Tuning a nanobody against a putative modified peptide from Xanthomonadaceae

The binder covers a largely helical surface on its target, a putative modified peptide from Xanthomonadaceae. Charged and nonpolar side chains mingle there, and a glycine- and proline-rich loop lies at one edge. All structures and outcomes here come from computer modelling, and real binding may differ.

Target sequence: MSSPSHAPLPTDIADRLLELLSTDDAFRQVFQKNPTAALSELGYEPARIQLESQDGPPGQGSAFYCMTSQQLASKEEIIQARKELAGHLAATGNHHVVFCFEAGKIASRVSRK

Starting nanobody: EVQLVESGGGLVQPGGSLRLSCAASGRTSNIYSMGWFRQAPGKGRELVASIFSRTGNTYYPDSVEGRFTISRDNAKRMVYLQMNSLRAEDTAVYYCAAGVLTEDGSLKRYWGQGTQVTVSS

Here is the predicted structure of the unmutated complex.
């Protein structure tokens, strides 16, 4: 089974995502439950299409599985790593699953690849 | 657990307008989004408008943008689709849909029975 992947996020979508993850508690709750749903709410059409075809909870078949977390990183951790996260989210070739929003793990997972 | 009832379909001339209504009942507190889909004869069901419950943000595909407007009245649990500048290719059964985001993160969808819109000279 191949690793899940996604197209790189446009920089404006990545910036809006990171802004809301660092400021908006209600958005963070949606994102924690289902990153595809949160991206759809931002108007990112590939996420909307994926969400419409998705059965069950987000899993390794989801295009945005790498954004899931068991514990979503704090607003402070996301703020501190915002530039690295934005680069990671926009990067081409995310072929390995990297749970870049896991609490306590952002720096190790997005810095230096 | 969510029931949706559409109304407002009918026959209209090209260039005309129609307004569809969708009443939601049941367990509506967990609705993540509401939307309108359509299905033309021999084709699959396609999304034509959606509105997110938390923000009120809307989405339209290119085929209807500028002509269709989704709106809501949260107090009445109503969602509307204003359709302007109708074309023959807009002829379809229109379905109201609700998406509920469950605790495990899955999206559960509920559908109305559909209302026919026919655009013909």
């Amino acid at each position: 089974m191949s690793s899940p992947s996604h197209a790189p996020l446009p920089t404006d979508i990545a910036d809006r995502l990171l802004e809301l993850l660092s400021t908006d508690d209600a958005f963070r709750q949606v994102f924690q439950k289902n990153p595809t749903a949160a991206l759809s709410e931002l108007g990112y059409e590939p996420a909307r299409i994926q969400l419409e075809s998705q059965d069950g909870p987000p899993g390794q078949g989801s295009a945005f599985y790498c954004m899931t977390s068991q514990q979503l990183a704090s607003k402070e951790e996301i703020i501190q790593a915002r530039k690295e996260l934005a680069g990671h989210l926009a990067a081409t070739g995310n072929h390995h699953v990297v749970f870049c929003f896991e609490a306590g793990k952002i720096a190790s997972r997005v810095s230096r690849k | 657990e969510v029931q949706l009832v559409e109304s407002g379909g009918g026959l209209v001339q090209p260039g005309g307008s129609l307004r569809l209504s969708c009443a939601a009942s049941g367990r509506t507190s967990n609705i993540y989004s509401m939307g309108w889909f359509r299905q033309a004869p021999g084709k699959g069901r396609e999304l034509v408008a959606s509105i997110f419950s938390r923000t009120g943000n809307t989405y339209y595909p290119d085929s209807v943008e500028g002509r269709f407007t989704i709106s809501r009245d949260n107090a009445k649990r109503m969602v509307y689709l204003q359709m302007n500048s109708l074309r023959a290719e807009d002829t379809a059964v229109y379905y109201c849909a609700a998406g509920v985001l469950t605790e495990d993160g899955s999206l559960k969808r509920y559908w109305g029975q559909g209302t026919q819109v026919t655009v013909s000279s």

Each chain is numbered sequentially, without an antibody numbering scheme. Mutations are always in the binder, and each mutant is built on and compared with the running best, initially the starting nanobody.

What does N57K do in CDR2, where Asn57 only grazes the target's Glu41?

Prediction: Binding is about the same, and Asn57 stays. The lysine lies near the target's Arg16, whose like charge may offset any attraction to Glu41.

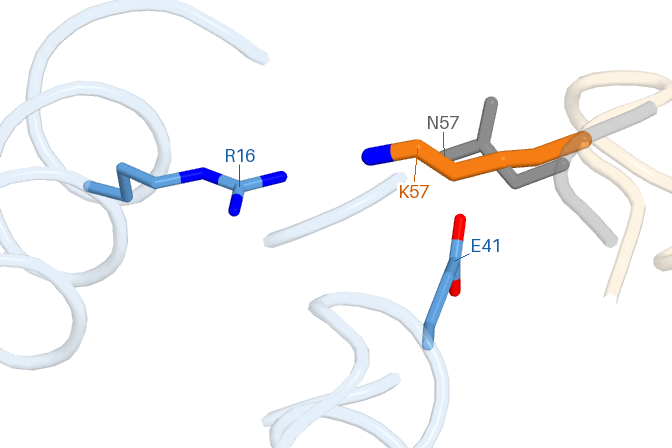
N57K near target Arg16 and Glu41, with the old side chain gray, the new one orange and target residues blue. Throughout, dashed lines are the polar contacts of just the one model drawn; the discussion ignores those that don't recur across predictions.

How do T102E and R109Y fare together in CDR3? Thr102 brushes the target's Lys33, while Arg109 rests on target Glu52 and hydrogen-bonds to the backbone of Leu51 and Glu52.

Prediction: The mutant is predicted to bind worse and cannot be placed reliably. Losing the arginine's hydrogen bonds is a plausible cause, but the two mutations are not separated.

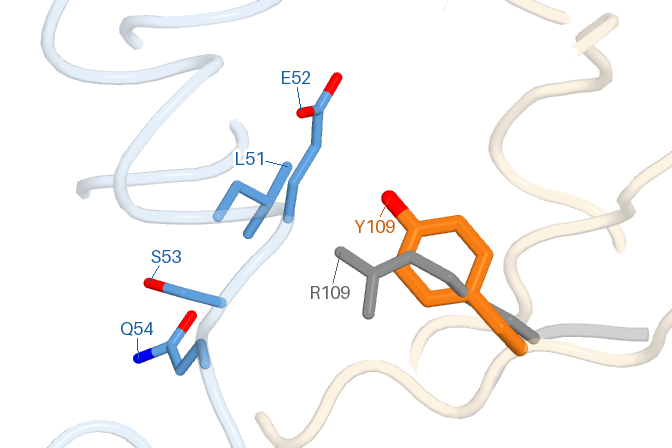
R109Y beside target Leu51, Glu52, Ser53 and Gln54.

What about R109N alone, replacing that same link to the target's Leu51 and Glu52?

Prediction: This is a predicted loss, with an uncertain pose. Asparagine can donate hydrogen bonds, but is probably too short to reach the backbone as arginine does.

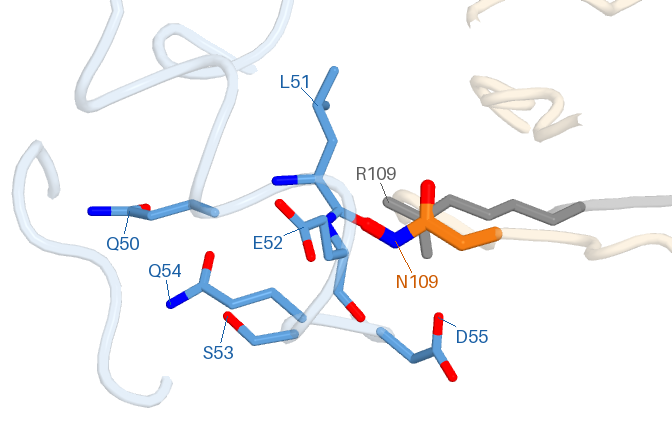
R109N with the target stretch from Gln50 to Asp55.

What follows from T55N with N57T, at two CDR2 positions that skim the target's Glu41?

Prediction: The calculation sees little difference, and neither is kept. Both small polar replacements remain marginal to Glu41. Binder Arg109 loses its contacts with target Glu52 at no evident cost.

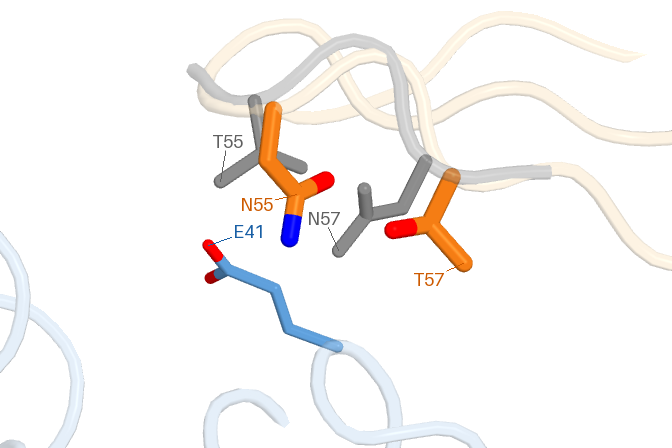
T55N and N57T near target Glu41.

And R54K with N57D? In CDR2, Arg54 forms salt bridges with the target's Asp24 and Glu41 and lies against Ala26 and Phe27, while Asn57 is at the fringe of Glu41.

Prediction: Predicted affinity is lower, and no dependable pose emerges. Lysine may span two carboxylates less well than arginine's broad tip, and aspartate may repel Glu41. Either or both could be responsible.

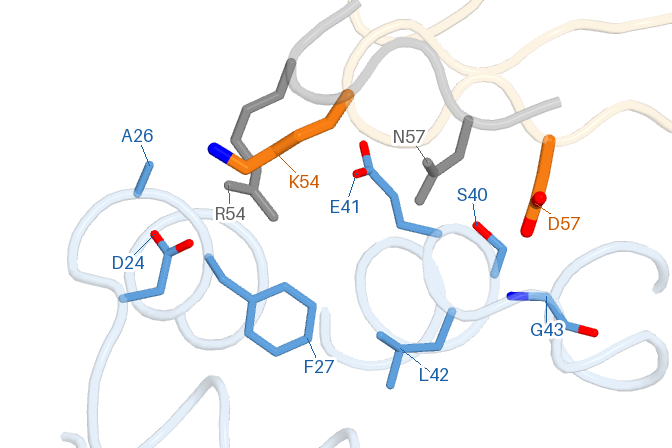
R54K and N57D with target Asp24, Ala26, Phe27 and Glu41.

How does T55H compare, given Thr55's faint contact with the target's Glu41?

Prediction: It comes out level and is set aside. Histidine leans on Glu41, and binder Arg54 and Asn57 add contacts there, while binder Leu101 leaves target Asn34. These shifts may cancel.

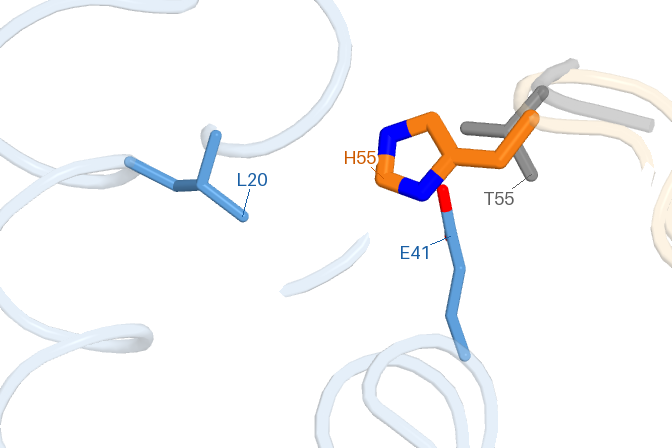
T55H with target Leu20 and Glu41.

What happens with Y59F in CDR2, where Tyr59 both lies against and hydrogen-bonds to the target's Arg48?

Prediction: Computed binding hardly moves, so tyrosine remains. The ring still meets Arg48, and binder Arg54 and Asn57 gain contacts with target Glu41. The hydroxyl appears dispensable.

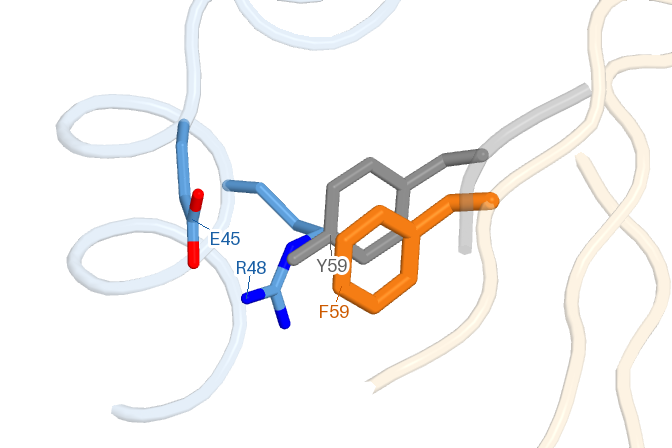
Y59F with target Glu45 and Arg48.

What of Y32H with S106G? Tyr32 in CDR1 touches the target's Ala37 and Leu51 and hydrogen-bonds to the Ala37 backbone, while Ser106 in CDR3 sits against target Gly56 and Pro57.

Prediction: The pair is neither favored nor disfavored, and is dropped. Histidine contacts Ala37 and Glu41, glycine only brushes the target loop, and binder Asn57 bonds to the Glu41 backbone. One mutation could be masking the other.

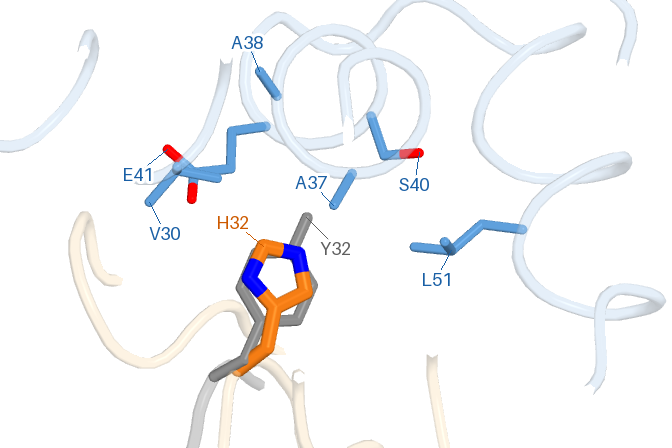
Y32H with target Val30, Ala37, Glu41 and Leu51.

How does Y59W with S106T fare, changing the ring against the target's Arg48 and the serine against Gly56 and Pro57?

Prediction: This mutant is predicted to bind better and becomes the running best. Tryptophan retains the Arg48 contact and threonine retains Gly56, although binder Asp104 leaves target Pro57 and binder Arg109 loses its bond to Glu52. A broader ring against arginine or a branched residue stiffening CDR3 might help, but neither can be credited alone.

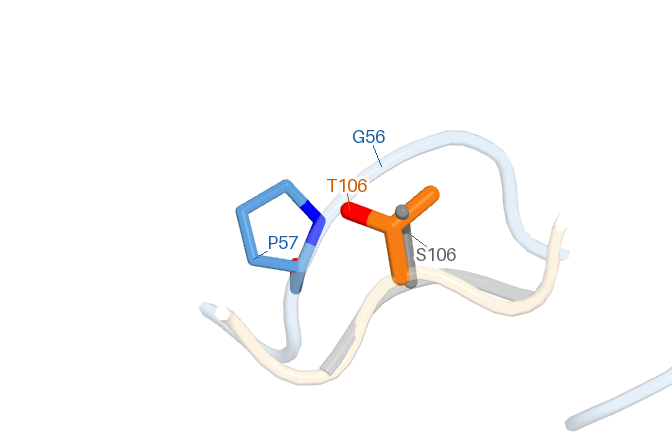
S106T with target Gly56 and Pro57.

What does G105E do in CDR3, where the backbone of Gly105 hydrogen-bonds to the target's Asn34?

Prediction: The result is a large predicted loss, with no trustworthy pose. Glycine allows close approach and unusual backbone angles, and glutamate probably crowds the target or distorts the turn.

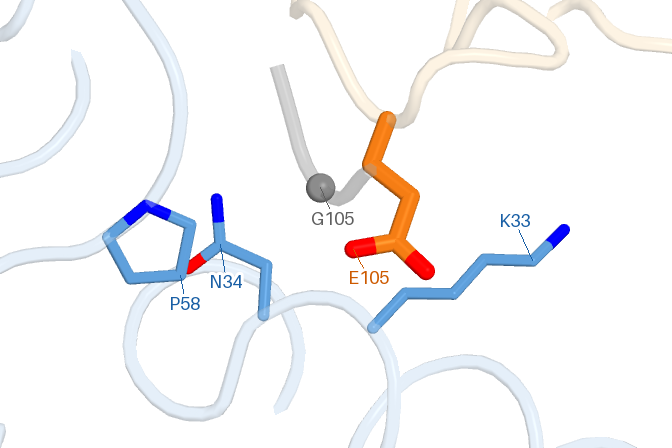
G105E laid onto the earlier design's pose, with target Lys33, Asn34 and Pro58.

And T106G, where Thr106 rests on the target's Gly56?

Prediction: It is disfavored by the calculation, and its placement is uncertain. Glycine may sacrifice contact and loosen the loop. It was tolerated alongside Y32H, but there it replaced serine in a different background.

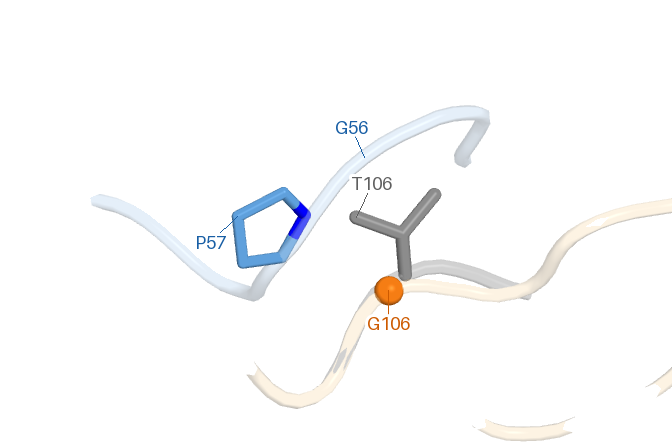
T106G with target Gly56 and Pro57.

What comes of Y32F, given Tyr32's contacts with the target's Ala37 and Leu51 and its bond to the Ala37 backbone?

Prediction: Predicted affinity is higher, and Phe32 joins the running best. The ring now lies against Ala37 and Glu41, and binder Asp104 regains target Pro57. Without a hydroxyl to satisfy, it may settle more comfortably on the helix.

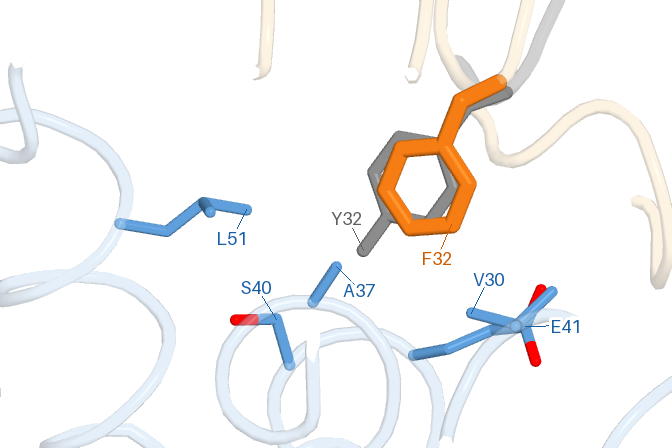
Y32F with target Val30, Ala37, Glu41 and Leu51.

How does D104G compare in CDR3, where Asp104 touches the target's Pro57?

Prediction: There is no clear change, and aspartate stays. Glycine only skims target Lys33 and Pro57, while binder Phe32 reaches Val30 and framework Leu47 reaches Glu52. The aspartate seems to contribute little that cannot be made up elsewhere.

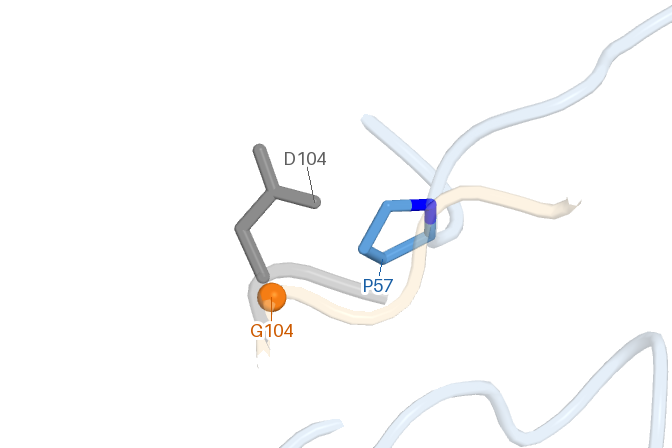
D104G with target Pro57.

What about T55K, with Thr55 now resting on the target's Glu41?

Prediction: The mutant ties with the running best and is not kept. Lysine preserves the contact but approaches target Arg16, so attraction and repulsion may balance.

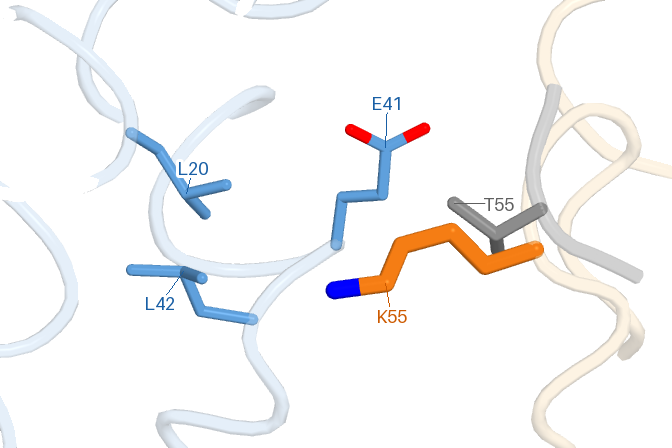
T55K with target Leu20, Glu41 and Leu42.

What does S33I do in CDR1, where Ser33 has no steady contact with the target?

Prediction: It brings a predicted gain and is carried forward. Isoleucine has no steady target contact either. Binder Phe32 gains target Val30 and binder Leu47 gains Glu52, while Arg54 gives up packing against target Ala26 and Glu41. D104G produced the same new contacts without benefit, so they do not explain the result. Isoleucine may instead support the binder's loops.

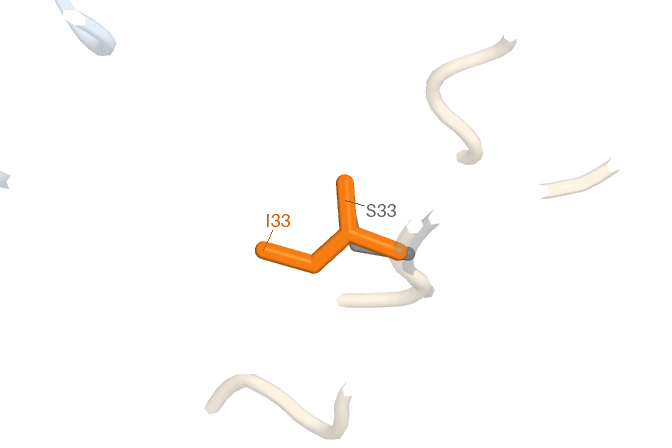
S33I, with no target residue close enough to be drawn.

How does F52W fare in CDR2, where Phe52 covers the target's Ser40 and Glu41?

Prediction: Modelled binding is essentially unchanged, so phenylalanine stays. Tryptophan keeps both contacts, hydrogen-bonds to Ser40 and reaches target Arg48, and binder Arg54 settles back against Glu41. The site has room, but the extra contacts bring no apparent advantage.

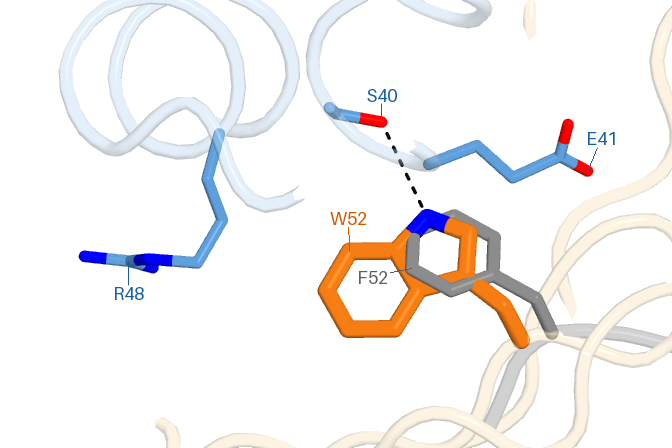
F52W with target Ser40, Glu41 and Arg48.

And R109Y alone, with Arg109 now hydrogen-bonding to the backbone of the target's Leu51 and Gln54?

Prediction: The calculation disfavors it, and arginine is retained. Tyrosine finds no steady target contact, and new contacts from binder Arg54 to Glu41 and Leu101 to Val30 and Lys33 do not compensate. As with asparagine, the likely problem is losing a long, flexible hydrogen-bond donor.

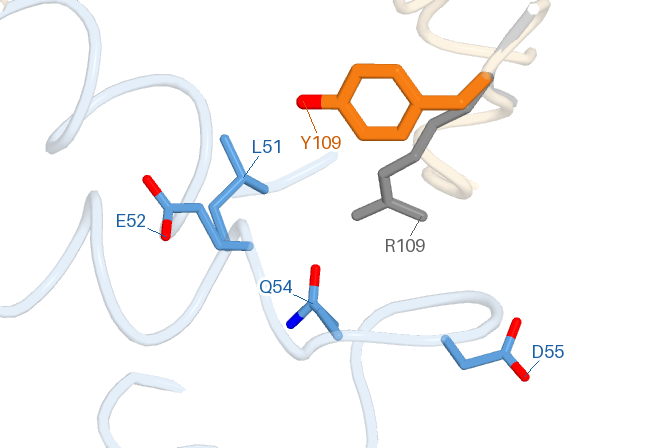
R109Y with target Leu51, Glu52, Gln54 and Asp55.

The best design overall carries Y32F, S33I, Y59W and S106T. It is predicted to bind far better than the start, with a confidently modelled interface.

Final nanobody: EVQLVESGGGLVQPGGSLRLSCAASGRTSNIFIMGWFRQAPGKGRELVASIFSRTGNTWYPDSVEGRFTISRDNAKRMVYLQMNSLRAEDTAVYYCAAGVLTEDGTLKRYWGQGTQVTVSS

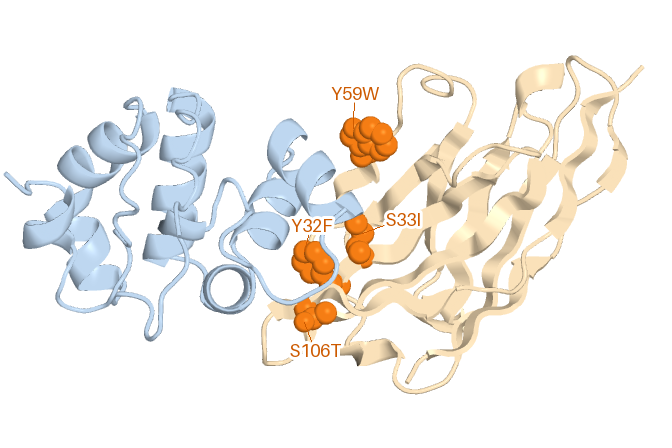
The final complex, with the target pale blue, the binder pale orange and side chains that differ from the start as orange spheres.

For this target, the predictions favor aromatic rings against the helices: binder Phe32 on Val30, Ala37 and Glu41, phenylalanine or tryptophan at 52 on Ser40 and Glu41, and Trp59 on Arg48, where it also hydrogen-bonds to Glu45. Isoleucine is preferred to serine at binder position 33, apparently indirectly. Two binder arginines flank the site, Arg54 bridging target Asp24 and Glu41, and Arg109 bonding to the backbone of Leu51 and Gln54. In CDR3, the favored design keeps Gly105 against target Asn34 and Thr106 against Gly56, with Leu101 and Leu107 covering Ala37 and Leu51, though these leucines were never varied.

The calculations argue against glutamate at binder position 105, glycine in place of Thr106, asparagine or tyrosine at 109, and R54K combined with N57D. Positions 55, 57 and 104 tolerate several changes without predicted benefit, and lysine at 55 or 57 runs up against the like charge of the target's Arg16.